# Tuning a minibinder against GlcG

The target is the GlcG protein: MHSKSVIGQAEVARVLAAARQEALAHQWNVTIAVVDDGGHPLGLERMDGCAAASAYIAVEKARSSALGRKETRDYEQMVNGGRTAFVTAPLLTSLEGGVPLRVDGQVVGAIGVSGVRPEQDAQVAKAGAAAIT

The starting binder is a minibinder of 65 residues: SSYLDVSDEDVEEAADFYRRRYGQKIPKGFGSEEEFKAAVRRKLQYYKSLGLLDPVKEYIRMLNQ

Computed backbone of the complex, before any changes:
């Protein structure tokens, strides 16, 4: 039997706030999603001006990153690891913007961001992840 | 169901987006182009069921600019 650290709501709030602050600093309208290490949703913020499709894409990026234990830009490494066989189509979920949340080397969840270009989505996601690493 | 059908052209456009972005004909984890396109079709049908097919197509086209 094993125990694992789980991300709590206080950590989710810090991740969301840091990501939001980074997006606001650049006037980027995004959806920010946080999931647990199983890819289950814990929090979501959709900024005004962010298209509804990006809300779904952000959650999918977060889930893919959590299950794959890697950034979504590293899709090939996620699939080759075998743990992401049921991460579905790589269409929009393989774009940058999904980042694992790591504490003491352990993936405890992931953040996913969508709404601007993938590189900008990833910048926001990394700012959020830094709040708890 | 015919109301969730997406055109072959839409499937090909979405598949072409992946190829152009990543330089690969199909992603690892799919055994064939047909398996990959089937997965793309199912994803587009998912967004269509949410009323989001046209927004997703517009996003793909923006990223191709």
């Amino acid at each position: 039997m094993h125990s694992k650290s789980v991300i709590g709501q206080a950590e989710v709030a810090r991740v969301l706030a840091a990501a939001r602050q980074e997006a606001l600093a650049h006037q980027w309208n995004v959806t920010i999603a946080v999931v647990d290490d199983g890819g289950h949703p814990l929090g979501l913020e959709r900024m005004d001006g962010c298209a509804a499709a990006s809300a779904y894409i952000a959650v999918e990026k977060a889930r893919s990153s959590a299950l794959g234990r890697k950034e979504t830009r590293d899709y090939e490494q996620m699939v080759n690891g075998g743990r992401t066989a049921f991460v579905t189509a790589p269409l929009l979920t393989s774009l940058e913007g999904g980042v694992p949340l790591r504490v003491d080397g352990q993936v405890v969840g992931a953040i996913g961001v969508s709404g601007v270009r993938p590189e900008q989505d990833a910048q926001v996601a990394k700012a959020g992840a830094a709040a708890i690493t | 169901s015919s109301y969730l059908d997406v055109s072959d052209e839409d499937v090909e456009e979405a598949a072409d987006f992946y190829r152009r972005r990543y330089g690969q004909k199909i992603p690892k984890g799919f055994g064939s182009e047909e398996e990959f396109k089937a997965a793309v079709r199912r994803k587009l049908q998912y967004y269509k069921s949410l009323g989001l097919l046209d927004p997703v197509k517009e996003y793909i086209r923006m990223l191709n600019q």

The site includes a largely nonpolar stretch of the target at P90, L91, L92 and L95, and a helix face bearing A52, A53, Y56 and I57. It also takes in the target's segment from S114 to D121 and the area around its E76. The binder meets this surface with three helices and a loop.

All structures and changes in binding described here come from computation, and none has been confirmed by measurement. Each variant is built on the best design so far, called the reference, and compared with it. Swaps are always in the binder, and target residues are identified as such.

## Helix 2 and the surrounding contacts

Q: Do K43->E and Y47->F together reduce the binder's affinity for the target?

A: No, they raise its predicted affinity. In helix 2, K43 rests against target A89, whereas E43 lies along target P90, L91 and L92 and hydrogen bonds to the backbone of those leucines. A carboxylate can accept hydrogen bonds from backbone amides, which lysine cannot. F47 gives up the tyrosine's hydrogen bond to target E60 and meets the nonpolar target I57. The binder also shifts, and neither swap can take the credit alone. Both carry forward into the new reference.

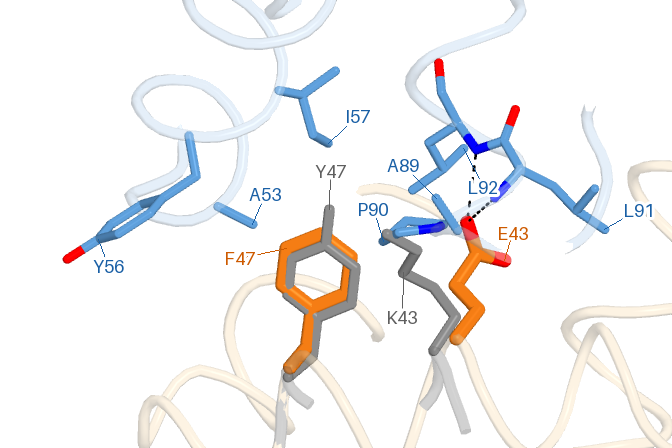
K43->E and Y47->F near target I57, P90, L91 and L92, with old side chains in gray, new ones in orange and target residues in blue. The close-ups each come from a single predicted structure, whose polar contacts are dashed; the description keeps to bonds found in a majority of the models.

Q: Is the variant with F17->W and L63->E better, worse or a tie?

A: Far worse, by prediction. In the reference, F17 touches target L95, while L63 leans on target R117 and hydrogen bonds to it through the binder's backbone. The variant cannot be placed reliably on the target. The larger ring, the new charge or both could be responsible.

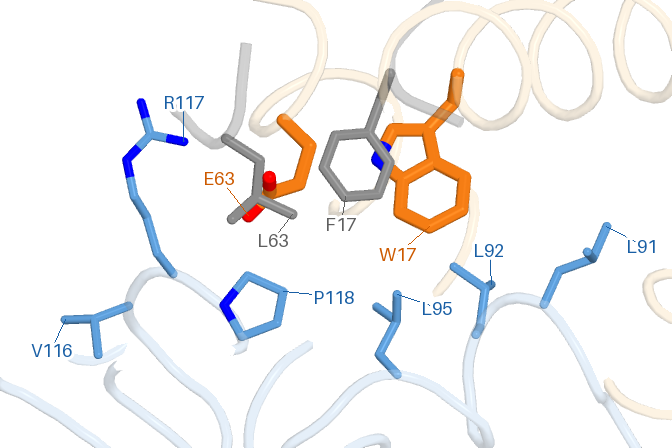
F17->W and L63->E, shown with target L95, V116, R117 and P118.

Q: Does the variant with K28->T and F30->Y enhance binding?

A: No, it reduces predicted binding. In the binder's loop, K28 only grazes target V79 through G82, and T28 grazes just target V79. Y30 keeps the phenylalanine's contact with target L91 but loses target V87. Nearby, binder Q24 and G29 lose hydrogen bonds to target N80 and V79, respectively. The loop seems to sit less well, though either swap could be the cause.

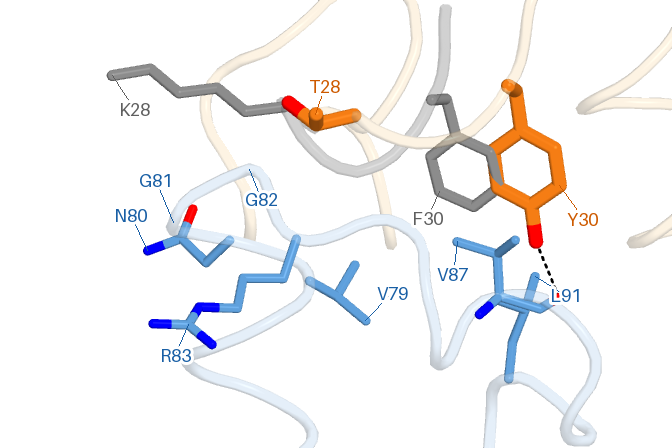
K28->T and F30->Y beside target V79, N80, V87 and L91.

## Aromatic side chains along the helices

Q: Is Y18->L a gain-of-affinity swap?

A: No, it lowers computed affinity. Y18, in helix 1, lies against target L91 and L92 and hydrogen bonds to the latter's backbone. Leucine retains only the contact with target L91. Although new contacts appear elsewhere, the result suggests that this spot benefits from tyrosine's reach and polar tip.

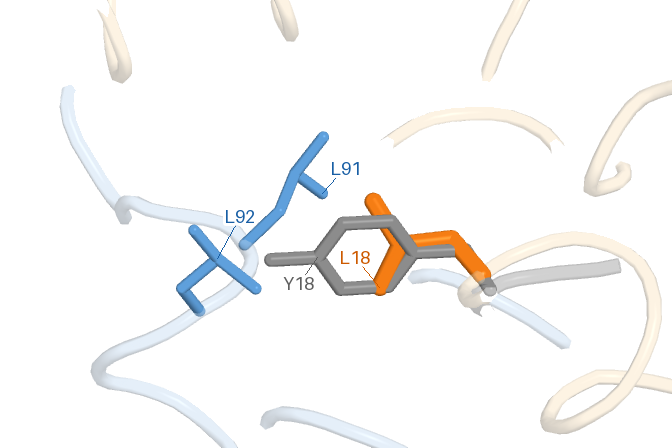
Y18->L next to target L91 and L92.

Q: How does predicted affinity change with Y59->H?

A: It falls. Y59, in helix 3, rests on target I57 and G115 and hydrogen bonds to target D121 and the backbone of target V116. Histidine keeps only the contact with target G115. It is also aromatic and polar, but is probably too short to span the same partners.

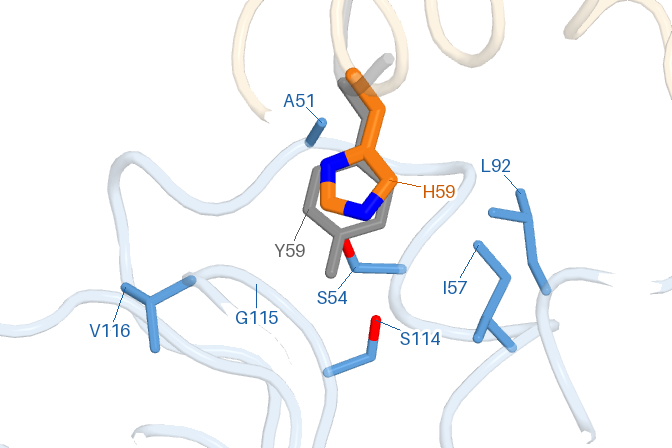
Y59->H among target I57, S114, G115 and V116.

Q: Does F17->R impair binding to the target?

A: Yes, predicted binding is severely impaired. F17 offers a nonpolar ring from helix 1 to target L95, and with arginine there, no dependable bound arrangement emerges. A flexible, charged side chain is plausibly a poor partner for that leucine.

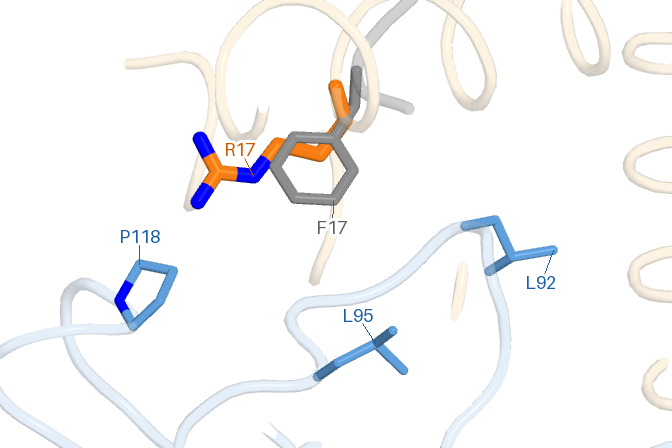
F17->R with target L92, L95 and P118.

Q: Do E43->K and Y46->W reduce affinity for the target?

A: Yes, they reduce modelled affinity. The restored lysine forms a salt bridge with target E60 and touches target L91, but the glutamate's hydrogen bonds to the target backbone are gone. Position 46 moves from target P90 to target Y56 and E60. The binder shifts, and its Y18 loses hold of target L92. This fits a useful role for E43, although the bulky tryptophan may share the blame.

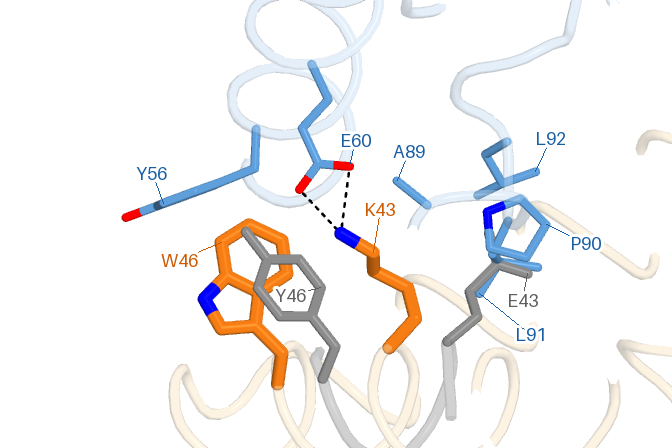
E43->K and Y46->W near target Y56, E60, P90, L91 and L92.

Q: Does the Y59->F variant rate as better, worse or a tie?

A: Much worse in the prediction. Phenylalanine keeps the ring but lacks the hydroxyl that lets Y59 bond to target D121 and the backbone of target V116. With only that change, the binder's position becomes uncertain, which suggests that the hydroxyl is an important anchor.

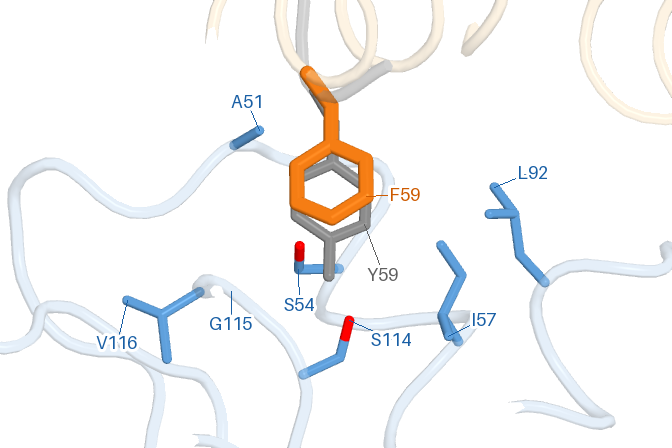
Y59->F, with the variant laid onto the reference's pose, near target I57, S114, G115 and V116.

Q: Does combining Y22->F with Y59->F enhance binding?

A: No, it greatly reduces predicted binding. In the reference, Y22 lies against target E76 and N80, and Y59 supplies its hydrogen bonds. With both hydroxyls removed, no trustworthy complex is modelled. Y59->F does this by itself, so little can be learned about Y22->F except that it offers no rescue.

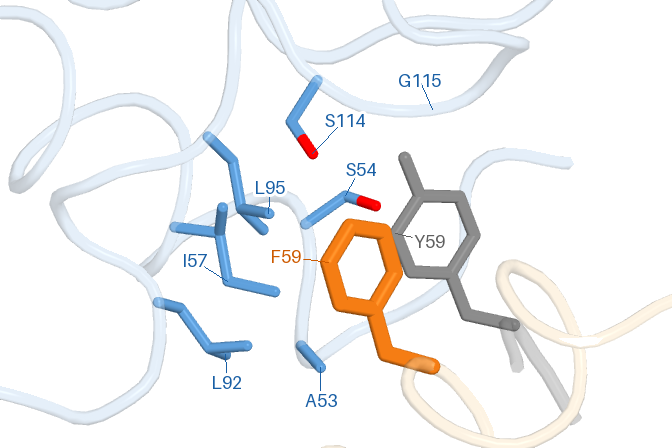
The Y59->F swap of this pair, with target I57, L92, S114 and G115.

## Helix 1 and its neighbors

Q: Is Y22->E a gain-of-affinity swap?

A: Yes, predicted affinity improves greatly. Y22 touches target E76 and N80, yet E22 has no lasting contact with the target. Around it, binder R21 leaves target E76 and P118 for target L95, giving up a salt bridge with that glutamate. Binder K28 settles against target E76, and F30 reaches target Y75. Removing the ring may let these neighbors fit better, but no direct contact explains the size of the gain. This variant becomes the reference, carrying E22, E43 and F47.

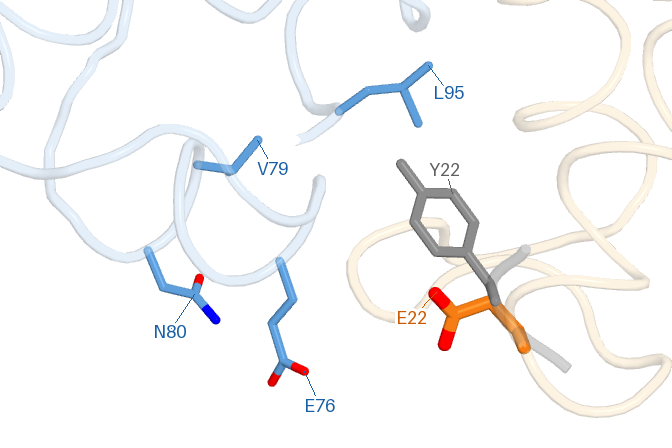
Y22->E beside target E76, V79, N80 and L95.

Q: What happens to predicted affinity with F17->Y and V56->L?

A: It falls steeply. Y17 keeps the contact with target L95 and adds target P118, while position 56 in helix 3 trades target A53 for I57. The binder shifts, its Y18 loses target L91 and L92, and its R21 comes near the like charge of target R73. The larger side chains may push the binder out of register, though their effects cannot be separated.

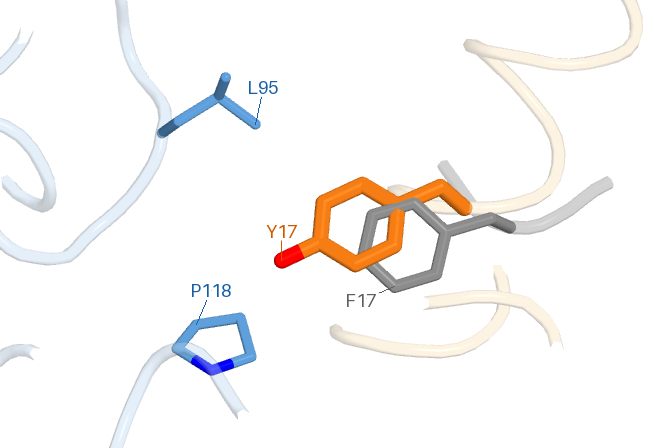
The F17->Y swap of this pair, with target L95 and P118.

## The target's helices and nearby backbone

Q: Does L52->F impair binding?

A: Yes, modelled binding is badly impaired. L52, early in helix 3, fits against target A52 and Y56, whereas phenylalanine touches only target Y56. Binder V56 also loses target A53, and F30 loses target Y75. A rigid ring probably fits this helix face less closely than leucine does, even though both are nonpolar.

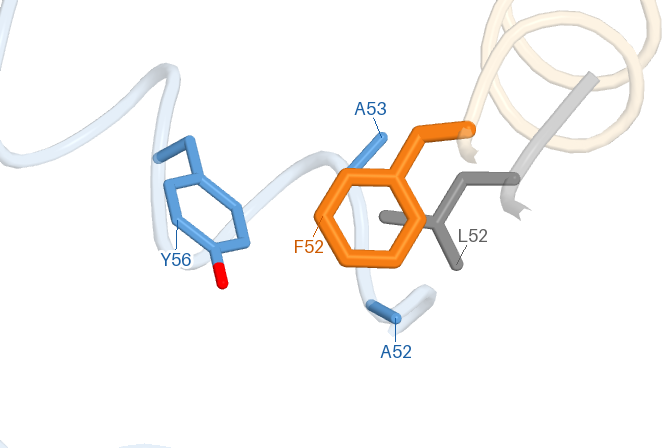
L52->F against target A52, A53 and Y56.

Q: Do R21->K and K28->F reduce the binder's affinity?

A: Yes, computed affinity drops sharply. K21 still touches target L95 but lacks the arginine's salt bridge with target E96, so keeping the charge does not preserve the pairing. F28 stays against target E76 but loses the hydrogen bond between their backbones. Binder F30 also comes away from target Y75 and L91. Either swap, or both, could account for the loss.

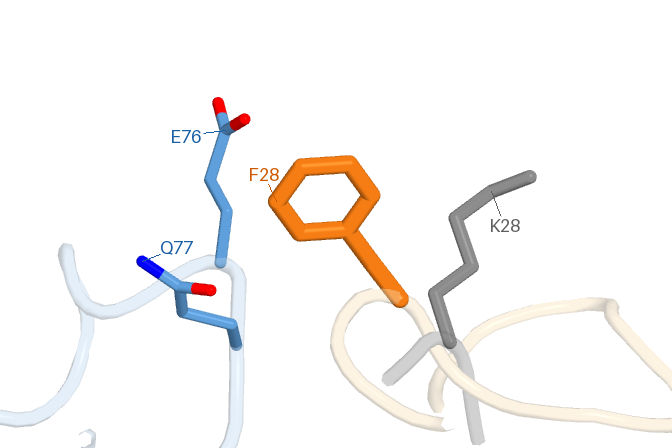
The K28->F swap of this pair, beside target E76 and Q77.

Q: Is the F47->M variant better, worse or a tie?

A: Worse, as predicted binding goes. In the current reference, F47 bridges target A53, I57 and P90, while methionine merely brushes target A53. Binder E43 and Y46 slip from target P90 toward A89. The broad ring appears to fill this space better than a slim, flexible chain.

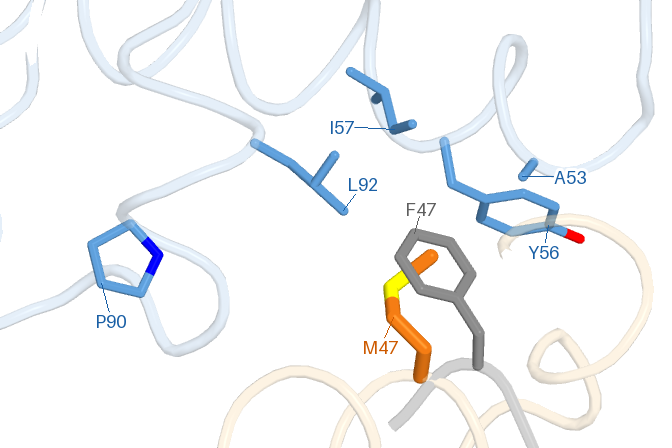
F47->M among target A53, Y56, I57 and P90.

Q: Does the Y59->Q variant enhance binding?

A: No, binding is expected to be far weaker. Y59 now touches target I57, L92 and G115, and hydrogen bonds to target S114, D121 and the V116 backbone. The glutamine variant has no reliable placement. Alongside the phenylalanine and histidine results, this suggests that the position needs both a ring and a polar tip at tyrosine's reach.

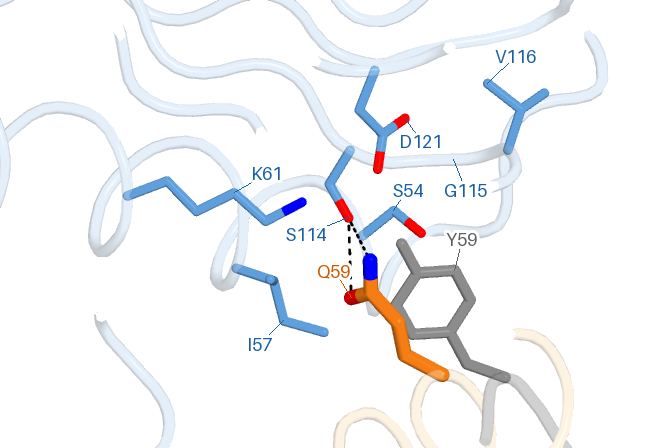
Y59->Q with target I57, S114, G115, V116 and D121.

Q: Do F30->W and E43->R bring a gain in affinity?

A: No, they greatly reduce predicted affinity. F30 rests on target Y75 and L91, and E43 bonds to the backbone of target L91 and L92. The variant's complex is too uncertain to show new contacts. Arginine cannot replace glutamate as a hydrogen bond acceptor, and tryptophan may crowd the loop, but neither swap is tested alone.

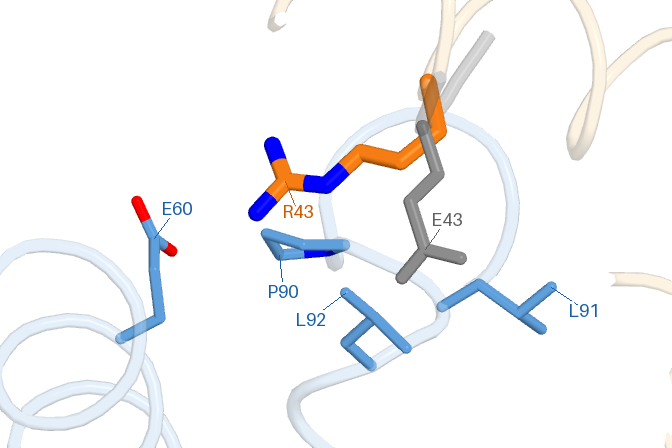
The E43->R swap of this pair, near target E60, P90, L91 and L92.

Q: How does V56->R change predicted affinity?

A: It falls a long way. V56 makes a compact, nonpolar contact with target A53, and the arginine variant finds no convincing position on the target. There is probably little room for a long, charged chain. The earlier pair containing V56->L is also consistent with a tight space.

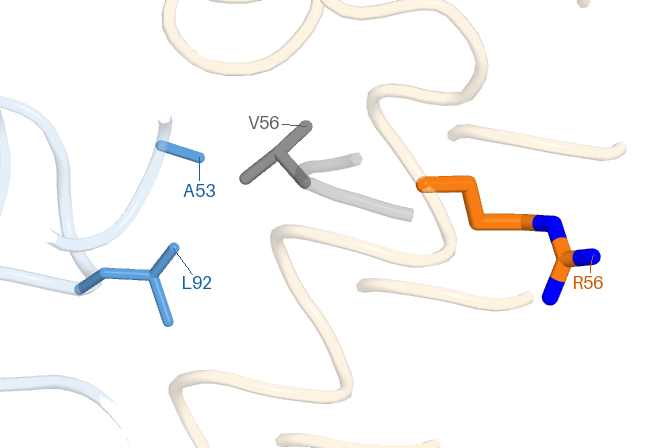
V56->R, with the variant laid onto the reference's pose, near target A53 and L92.

## The whole interface

The best design carries Y22->E, K43->E and Y47->F, and is predicted to bind far better than the start: SSYLDVSDEDVEEAADFYRRREGQKIPKGFGSEEEFKAAVRRELQYFKSLGLLDPVKEYIRMLNQ

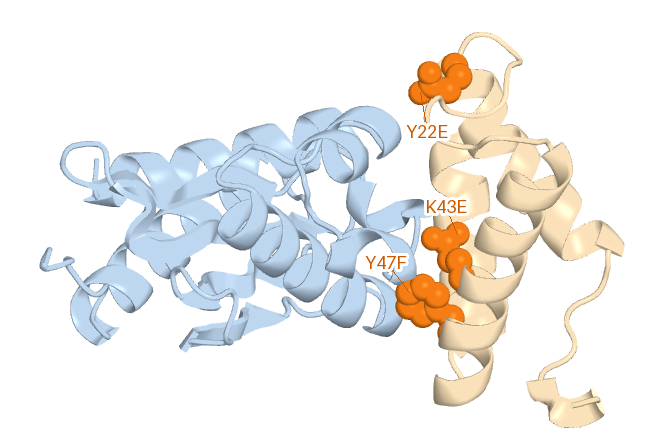
The final complex, with the target in pale blue, the binder in pale orange and side chains that differ from the start as orange spheres.

The predictions favor a binder that covers the target's nonpolar surface while hydrogen bonding to the backbone within and beside it. Tyrosine suits binder position 59, facing target S114, V116 and D121, and position 18, at target L91 and L92. Glutamate at 43 engages the backbone of those same leucines, although its support comes only from paired swaps.

Around these anchors, the predictions favor phenylalanine at 17 against target L95, and phenylalanine at 47, leucine at 52 and valine at 56 along the target's helix face. At 22 they strongly prefer glutamate to tyrosine, apparently for indirect reasons. Keeping binder R21, K28 and F30 is favored too, again on evidence from pairs.

The changes to avoid, by these predictions, are shortening the tyrosines at 18 and 59, removing the hydroxyl at 59, putting arginine at 17 or 56, and trading shapes as in F47->M or L52->F, where a side chain stays nonpolar but seems to lose its fit.